A glutamate on a helical face of the target, a bacterial HEPN domain-containing protein, stood out for pairing with two positive side chains of the starting nanobody at once. Around it lay more acidic residues and a small nonpolar patch. All structures and outcomes here were computed, not measured, and real binding may differ.

Target sequence: MANLRVVKKDIDFLLAQVISDCWTFIYINPTKQSEAAIEIMNDAIELRNSLYTRVNHPDRKSLKDSYKAVNIDLLKGVDALFVRISELTK

Starting nanobody: QGQLVESGGGLVQPGGSLRLSCADAGSSFEYSKMAWYRQAPGKERELVARIGSFGKLDYADFVKGRFTISRDNAKSTLYLQMNSLKPEDTAMYYCARRGLKDNGLGDYWGQGTRVTVSA

This is the structural model for those sequences.
Amino acid sequence: MANLRVVKKDIDFLLAQVISDCWTFIYINPTKQSEAAIEIMNDAIELRNSLYTRVNHPDRKSLKDSYKAVNIDLLKGVDALFVRISELTK
Amino acid sequence: QGQLVESGGGLVQPGGSLRLSCADAGSSFEYSKMAWYRQAPGKERELVARIGSFGKLDYADFVKGRFTISRDNAKSTLYLQMNSLKPEDTAMYYCARRGLKDNGLGDYWGQGTRVTVSA
């Protein structure tokens, strides 16, 4: 069963992976596409803040259902961010 | 890439309300950065409201709590609820979506919907 601390740790861990990949791209490609990678990092911060608010202020009947919804949205949001990173190399 | 189609404009009295809709037929509506802009006669196009990929909301200062931007991912539709309308809100209202090919560097625009606020 997830608790607030575990859920926040998962959020931070996955979004740190996104940010790390963006930094790697910027380091290799210091051109116009670096701005696109910076935008992905800003959106990762937006996702983190959105999910943190929901963890701190649960919006479902049970805490378990609220944390489950947050985890689902975390995985979906992180996947979307990784897809955007992969599109930078094409 | 999709087309943006605005609707919900019309003629309304001062103090009235309208709800604008923007249907997006394109793929990838979820997590798109979207916005409403407006252009009054003789003026430059200006930002009204913006919604980020993960729900961050930004409003122009002139909105002052009168308008609310939202979206429904299931219907691929962006909304602008406009309350307490004033004559100075008279404008063409445009839906915009940041282009995904340039990873958000270009925007796509609808044709606009007219809002007229007059006695």
């Amino acid at each position: 069963m997830a608790n607030l601390r575990v859920v926040k740790k998962d959020i931070d861990f996955l979004l740190a992976q996104v940010i790390s990949d963006c930094w790697t791209f910027i380091y290799i490609n210091p051109t116009k596409q670096s701005e696109a990678a910076i935008e992905i990092m800003n959106d990762a911060i937006e996702l983190r803040n959105s999910l943190y608010t929901r963890v701190n202020h649960p919006d479902r009947k049970s805490l378990k259902d609220s944390y489950k919804a947050v985890n689902i949205d975390l995985l979906k949001g992180v996947d979307a961010l990784f897809v955007r990173i992969s599109e930078l190399t094409k | 890439q999709g087309q943006l189609v605005e609707s919900g404009g019309g003629l309304v009295q001062p103090g009235g309300s309208l709800r604008l809709s923007c249907a997006d037929a394109g793929s990838s509506f979820e997590y798109s950065k979207m916005a409403w802009y407006r252009q009054a006669p003789g003026k430059e196009r200006e930002l009204v409201a913006r919604i980020g990929s993960f729900g961050k909301l930004d409003y122009a200062d002139f909105v002052k709590g009168r308008f609310t931007i939202s979206r429904d991912n299931a219907k691929s539709t962006l909304y602008l609820q406009m309350n307490s309308l004033k004559p100075e809100d008279t404008a063409m209202y445009y839906c915009a979506r940041r282009g995904l090919k340039d990873n958000g560097l270009g925007d796509y625009w609808g044709q606009g919907t007219r809002v007229t606020v007059s006695a």

Residues are numbered sequentially along each chain, not by an antibody scheme. That glutamate, target Glu39, formed salt bridges with the binder's Lys33 in CDR1 and Arg98 in CDR3, and Lys33 also paired with target Asp43. In CDR2, Phe54 lay against target Asp43, Glu46, Leu47, Gly77 and Leu81, while backbone hydrogen bonds linked binder residues 54 to 56 with Glu46. From CDR1, Tyr31 touched target Ala80 and Glu30 paired with target Lys76. Each trial made one replacement in the parent, the best design up to that point.

## Trial 1: Ser53 to lysine

S53K, in CDR2, was predicted to diminish binding greatly. The serine had only brushed target Asp43, Glu46 and Arg84, and with lysine the nanobody could not be placed reliably. Two nearby acids might seem to invite a positive charge, but the long side chain probably lacked room.

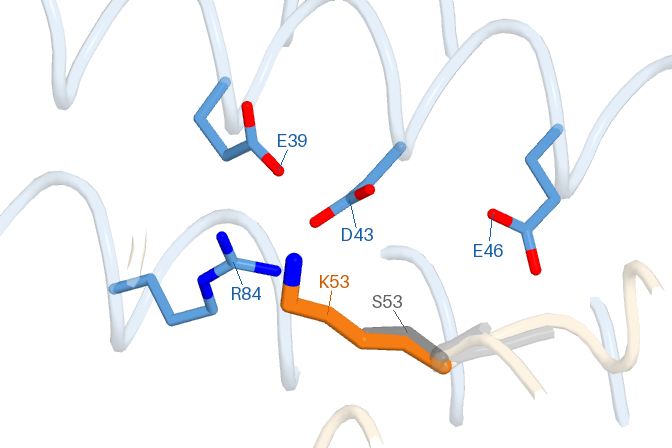
S53K laid onto the parent's pose, with the old side chain in gray, the new one in orange and target Glu39, Asp43, Glu46 and Arg84 in blue. Here and below, any dashes link polar atoms that lie close in one sampled model; the text goes by what most predictions agree on, which may be fewer bonds.

## Trial 2: Leu105 to isoleucine

L105I, in CDR3, ranked better and became the parent. Leucine had made no lasting contact, whereas isoleucine rested against target Glu35, Ala36 and Glu39. Branching closer to the backbone may have fitted this helix surface better. Binder Leu100 also gained contact with target Leu88, and packing against Glu39 passed from the binder's Lys33 to its Arg98.

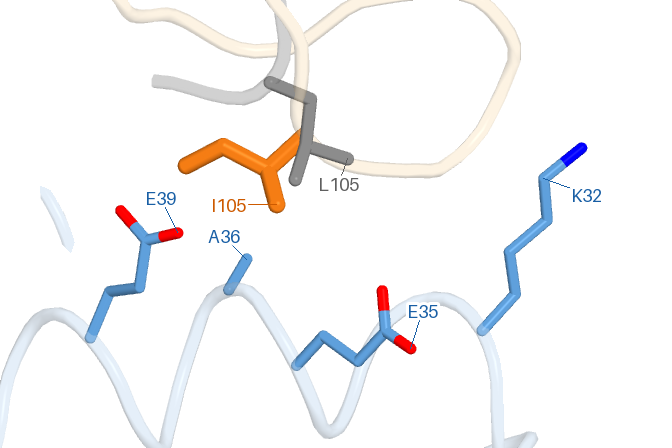
L105I with target Lys32, Glu35, Ala36 and Glu39.

## Trial 3: Arg98 to histidine

R98H brought a large predicted loss. The CDR3 arginine had both leaned on target Glu39 and formed a salt bridge with it, and the variant had no dependable pose. Histidine is shorter and mostly uncharged at neutral pH, so it probably could not sustain that pairing.

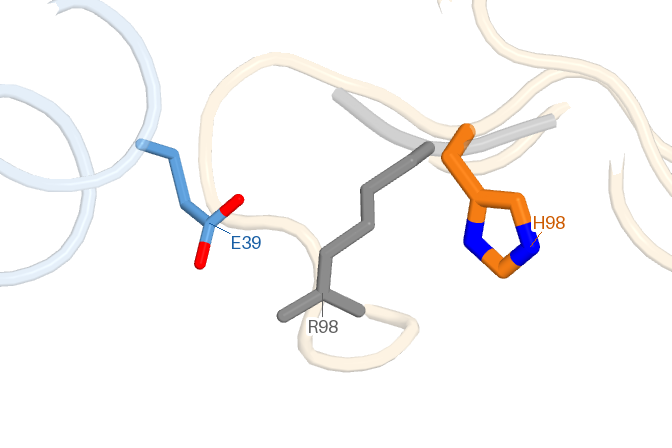
R98H with target Glu39.

## Trial 4: Ser53 to phenylalanine

The calculation strongly disfavored S53F. Where serine had grazed target Asp43 and Arg84, the aromatic ring left the binding geometry uncertain. Lysine and phenylalanine differ in charge but are both large, which suggested crowding as their shared problem.

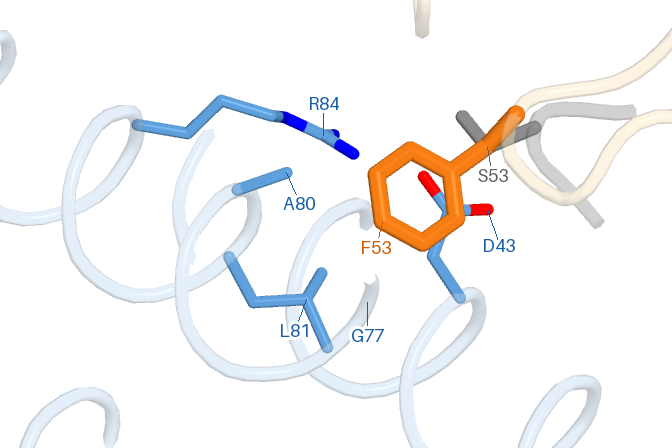
S53F with target Asp43, Gly77, Ala80, Leu81 and Arg84.

## Trial 5: Lys33 to tryptophan

K33W, in CDR1, was expected to hurt binding severely. The lysine had bridged target Glu39 and Asp43 and lain against the latter, though it also sat near the like charge of target Arg84. No convincing complex emerged with tryptophan. The salt bridges may have outweighed any repulsion, and the bulky ring could have added a cost of its own.

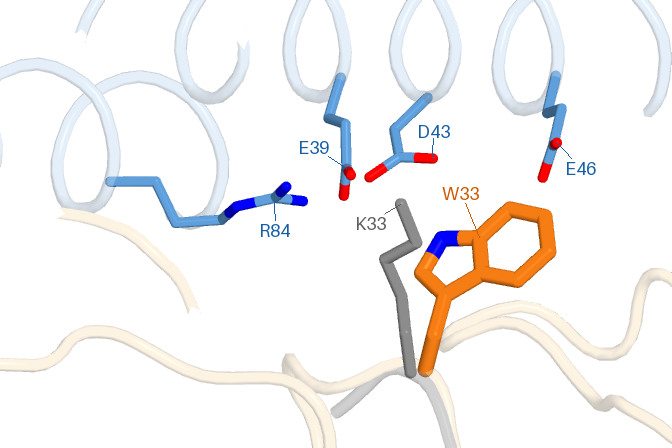
K33W laid onto the parent's pose, with target Glu39, Asp43, Glu46 and Arg84.

## Trial 6: Phe54 to serine

F54S ranked far worse than the parent. The CDR2 phenylalanine had covered target Leu47, Gly77 and Leu81 along with Asp43, and without it the nanobody's placement became unreliable. A small polar side chain presumably could not replace the ring on this largely nonpolar patch.

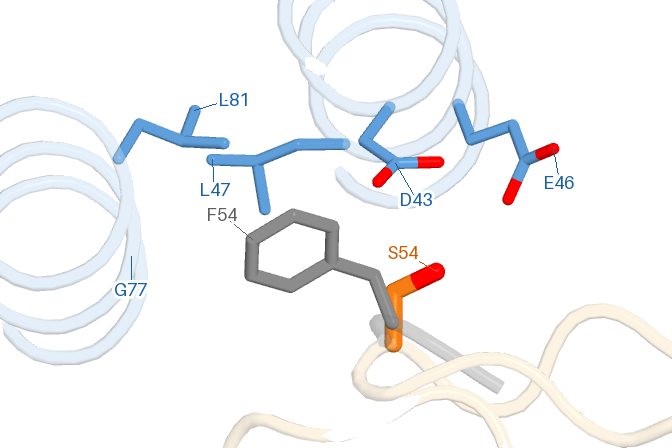
F54S laid onto the parent's pose, with target Asp43, Glu46, Leu47, Gly77 and Leu81.

## Trial 7: Asn103 to tryptophan

N103W, in CDR3, was predicted to diminish binding sharply. Asparagine had skimmed target Lys32 and Gln33, whereas tryptophan lay against target Ile19, with the nanobody docked differently. A new hydrophobic contact was thus no sign of progress, perhaps because it came at the expense of the original arrangement.

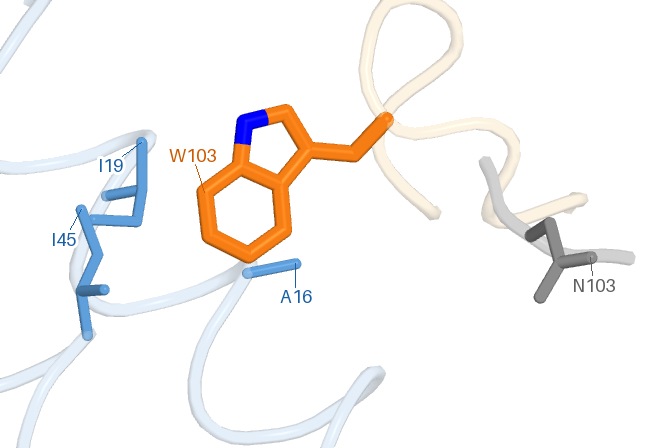
N103W, with the parent laid onto the new pose, near target Ala16, Ile19 and Ile45.

## Trial 8: Leu100 to asparagine

L100N gave a predicted loss. The CDR3 leucine had rested on target Glu87 and Leu88, but asparagine only grazed target Glu39 and Arg84 in a shifted pose. Binder Glu30 gained a salt bridge to target Lys76, and binder Ser53 a backbone hydrogen bond to target Glu46. Meanwhile the binder's Lys33, Arg98 and Ile105 lost packing against target Asp43, Glu39 and Glu35, respectively. Leucine's nonpolar contact may have helped keep the whole interface seated.

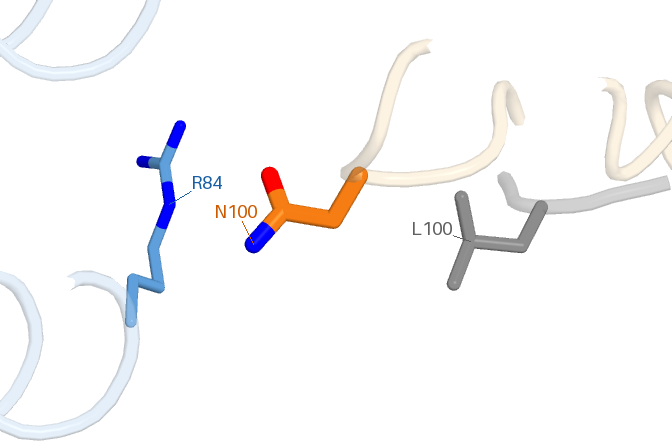
L100N, with the parent laid onto the new pose, near target Arg84.

## Trial 9: Arg98 to glutamate

R98E was heavily disfavored by the calculation. It put a negative charge where arginine had paired with target Glu39, and no reliable pose resulted. Repulsion probably contributed, although the histidine result suggested that losing arginine's charge and reach was already costly.

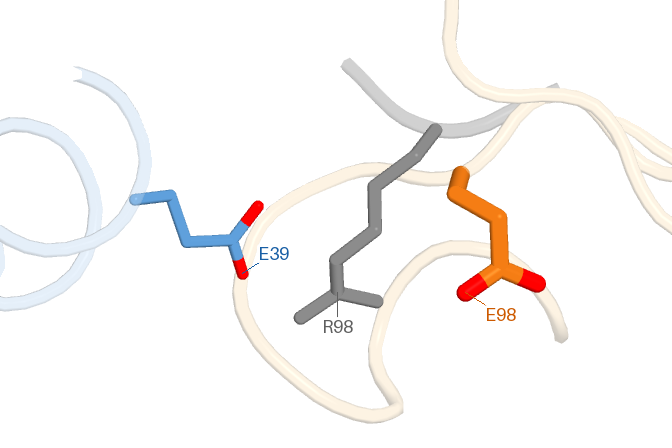
R98E laid onto the parent's pose, with target Glu39.

## Trial 10: Tyr31 to phenylalanine

Y31F, in CDR1, ranked worse. Without its hydroxyl, the ring kept its contact with target Ala80 and added Lys76 and Gly77. Binder Glu30 paired with target Lys76, and binder Lys33 moved its packing from target Asp43 to Glu39. In CDR3, however, Leu100 lost target Leu88 and Ile105 lost target Glu35. The local gains may not have repaid those more distant losses.

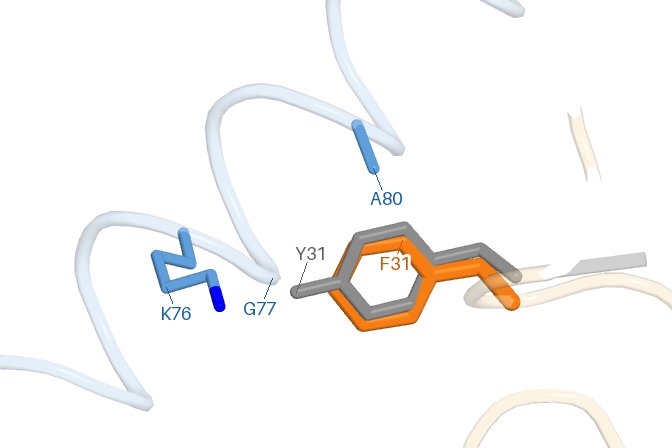
Y31F with target Lys76, Gly77 and Ala80.

## Trial 11: Lys56 to alanine

A large predicted loss followed K56A. The CDR2 lysine had lain along target Glu46, and trimming it to a methyl group left no trustworthy docking. Even without a salt bridge, its long chain and positive charge plausibly suited this acidic stretch.

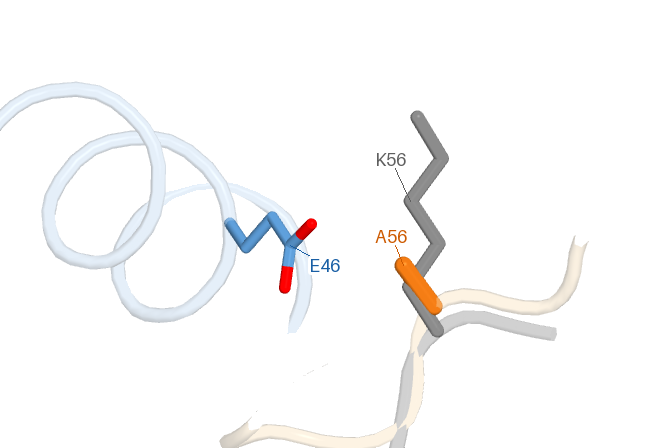
K56A with target Glu46.

## Trial 12: Phe54 to tyrosine

F54Y was expected to hurt binding greatly. Phenylalanine had fitted against target Asp43, Leu47, Gly77 and Leu81, and one added hydroxyl was enough to make the pose uncertain. The patch may have offered neither space nor a hydrogen-bond partner for a polar group.

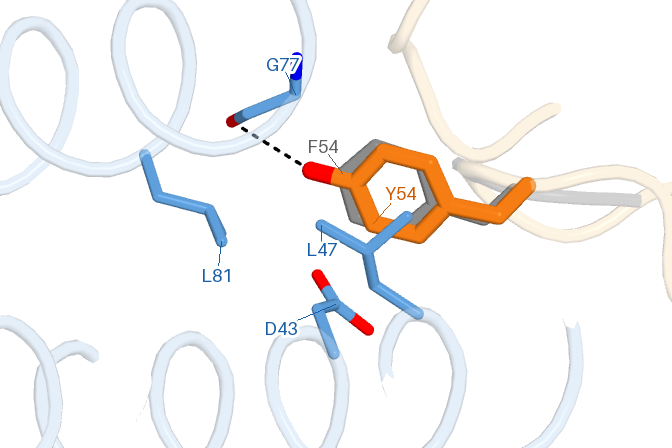
F54Y with target Asp43, Leu47, Gly77 and Leu81.

## Trial 13: Gly104 to tyrosine

The calculation disfavored G104Y, in CDR3. Glycine had lightly touched target Lys32, while tyrosine found no stable partner, and binder Leu100 lost its contact with target Leu88. Glycine allows backbone shapes that other residues resist, so the replacement may have disturbed the loop without adding anything useful.

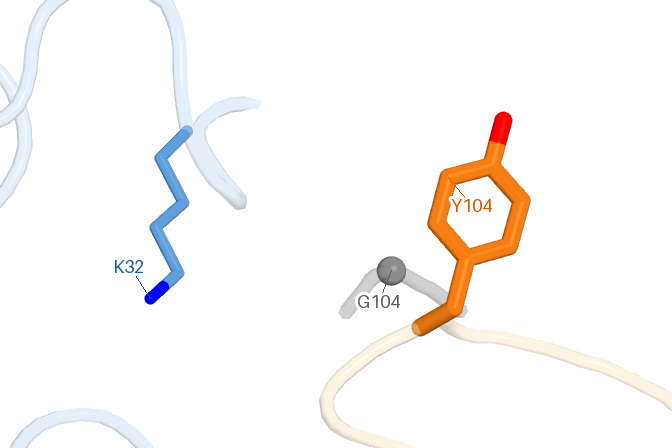
G104Y with target Lys32.

## Trial 14: Asn103 to serine

N103S ranked far worse. Asparagine's faint contacts with target Lys32 and Gln33 gave way to no consistent contact, and binder Lys33 no longer pressed on target Asp43 or sat close to target Arg84. These modest changes did not readily explain so large a drop, though with tryptophan also disfavored, asparagine may have been shaping CDR3.

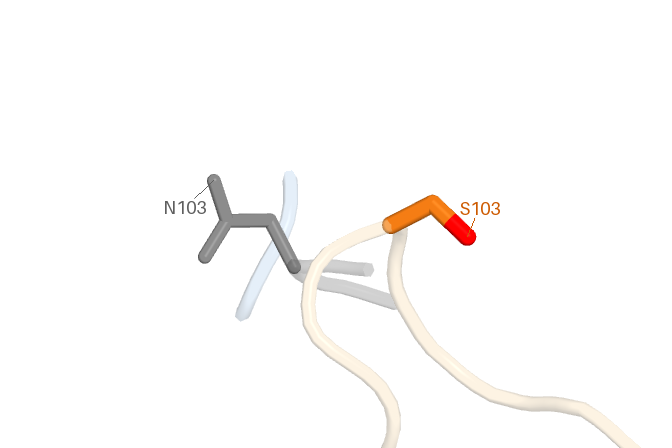
N103S, with the parent laid onto the new pose and no target residue close enough to draw.

## Trial 15: Phe54 to asparagine

F54N was predicted to diminish binding steeply. The ring's contacts with target Asp43, Leu47, Gly77 and Leu81 gave way to an ill-defined complex. Serine, tyrosine and asparagine span a range of sizes but all bring a polar group, which pointed to a need for a well-fitting hydrophobic side chain.

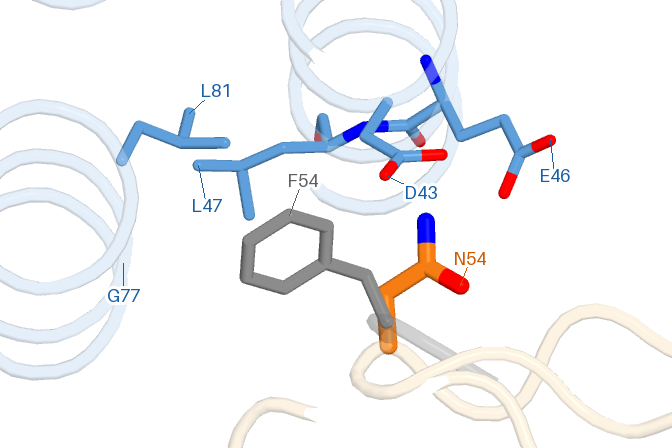
F54N laid onto the parent's pose, with target Asp43, Glu46, Leu47, Gly77 and Leu81.

## Trial 16: Ser53 to alanine

S53A was predicted to boost binding and joined L105I in the parent. Serine had hardly reached target Asp43 and Arg84, whereas alanine settled against Asp43. Dropping the hydroxyl probably allowed a closer fit, consistent with a tight space that had no room for lysine or phenylalanine.

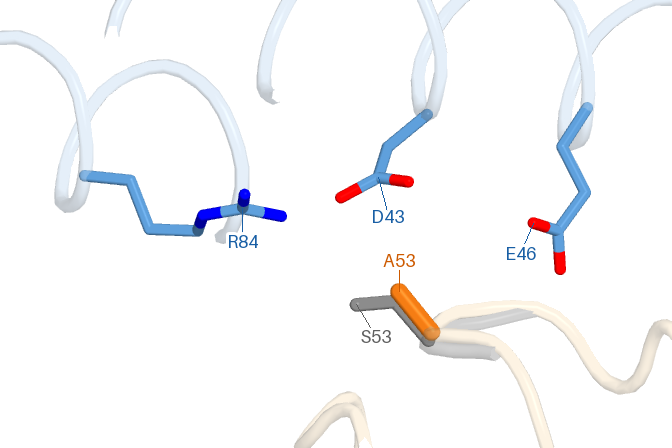
S53A with target Asp43, Glu46 and Arg84.

## Trial 17: Lys56 to aspartate

K56D ranked far worse than the new parent. Lysine had rested against target Glu46 and shared a backbone hydrogen bond with it, but the aspartate variant could not be docked with confidence. Like alanine, aspartate removed both length and positive charge, and it may also have repelled the glutamate.

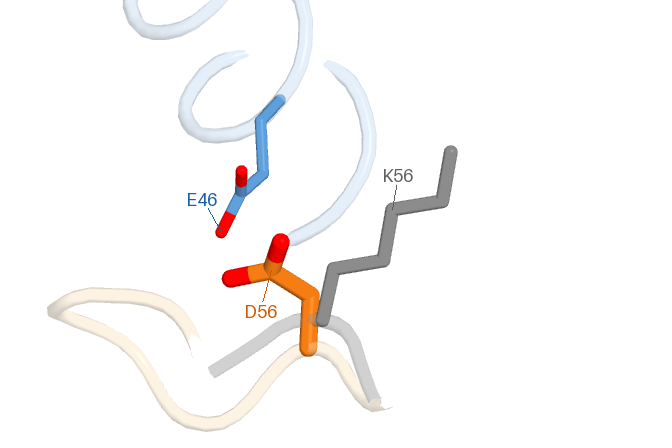
K56D laid onto the parent's pose, with target Glu46.

## The final design and what the target favored

The best design carried S53A/L105I. It ranked far better than the start, and its interface was predicted with moderate confidence.

Final nanobody: QGQLVESGGGLVQPGGSLRLSCADAGSSFEYSKMAWYRQAPGKERELVARIGAFGKLDYADFVKGRFTISRDNAKSTLYLQMNSLKPEDTAMYYCARRGLKDNGIGDYWGQGTRVTVSA

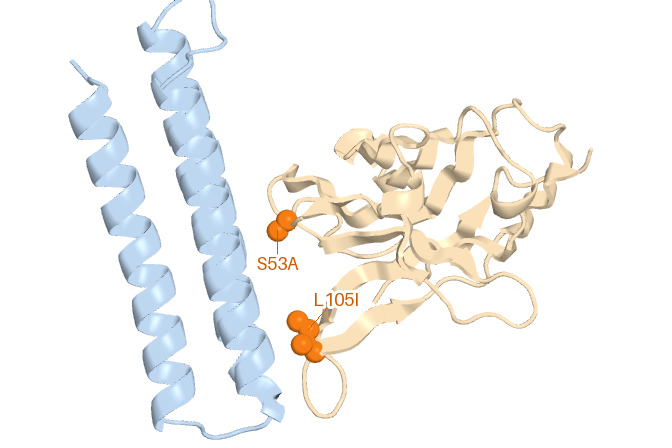
The whole final complex, with the target in pale blue, the binder in pale orange and the side chains changed by S53A/L105I as orange spheres.

The predictions favored a binder that met this target's acidic helix with long, positive side chains: Lys33 for target Glu39 and Asp43, Arg98 for Glu39, and Lys56 alongside Glu46, which also held CDR2 through backbone hydrogen bonds. They favored a nonpolar ring, binder Phe54, over target Leu47, Gly77 and Leu81, with a small alanine beside it at position 53.

Around that core, the preferred binder residues were Ile105 against target Glu35, Ala36 and Glu39, Leu100 against target Leu88, and Tyr31 against target Ala80, with Asn103 and Gly104 retained in CDR3. The changes to avoid, by these predictions, were bulk at binder position 53, polar groups at 54 or 100, and the loss or reversal of positive charge at 33, 56 or 98.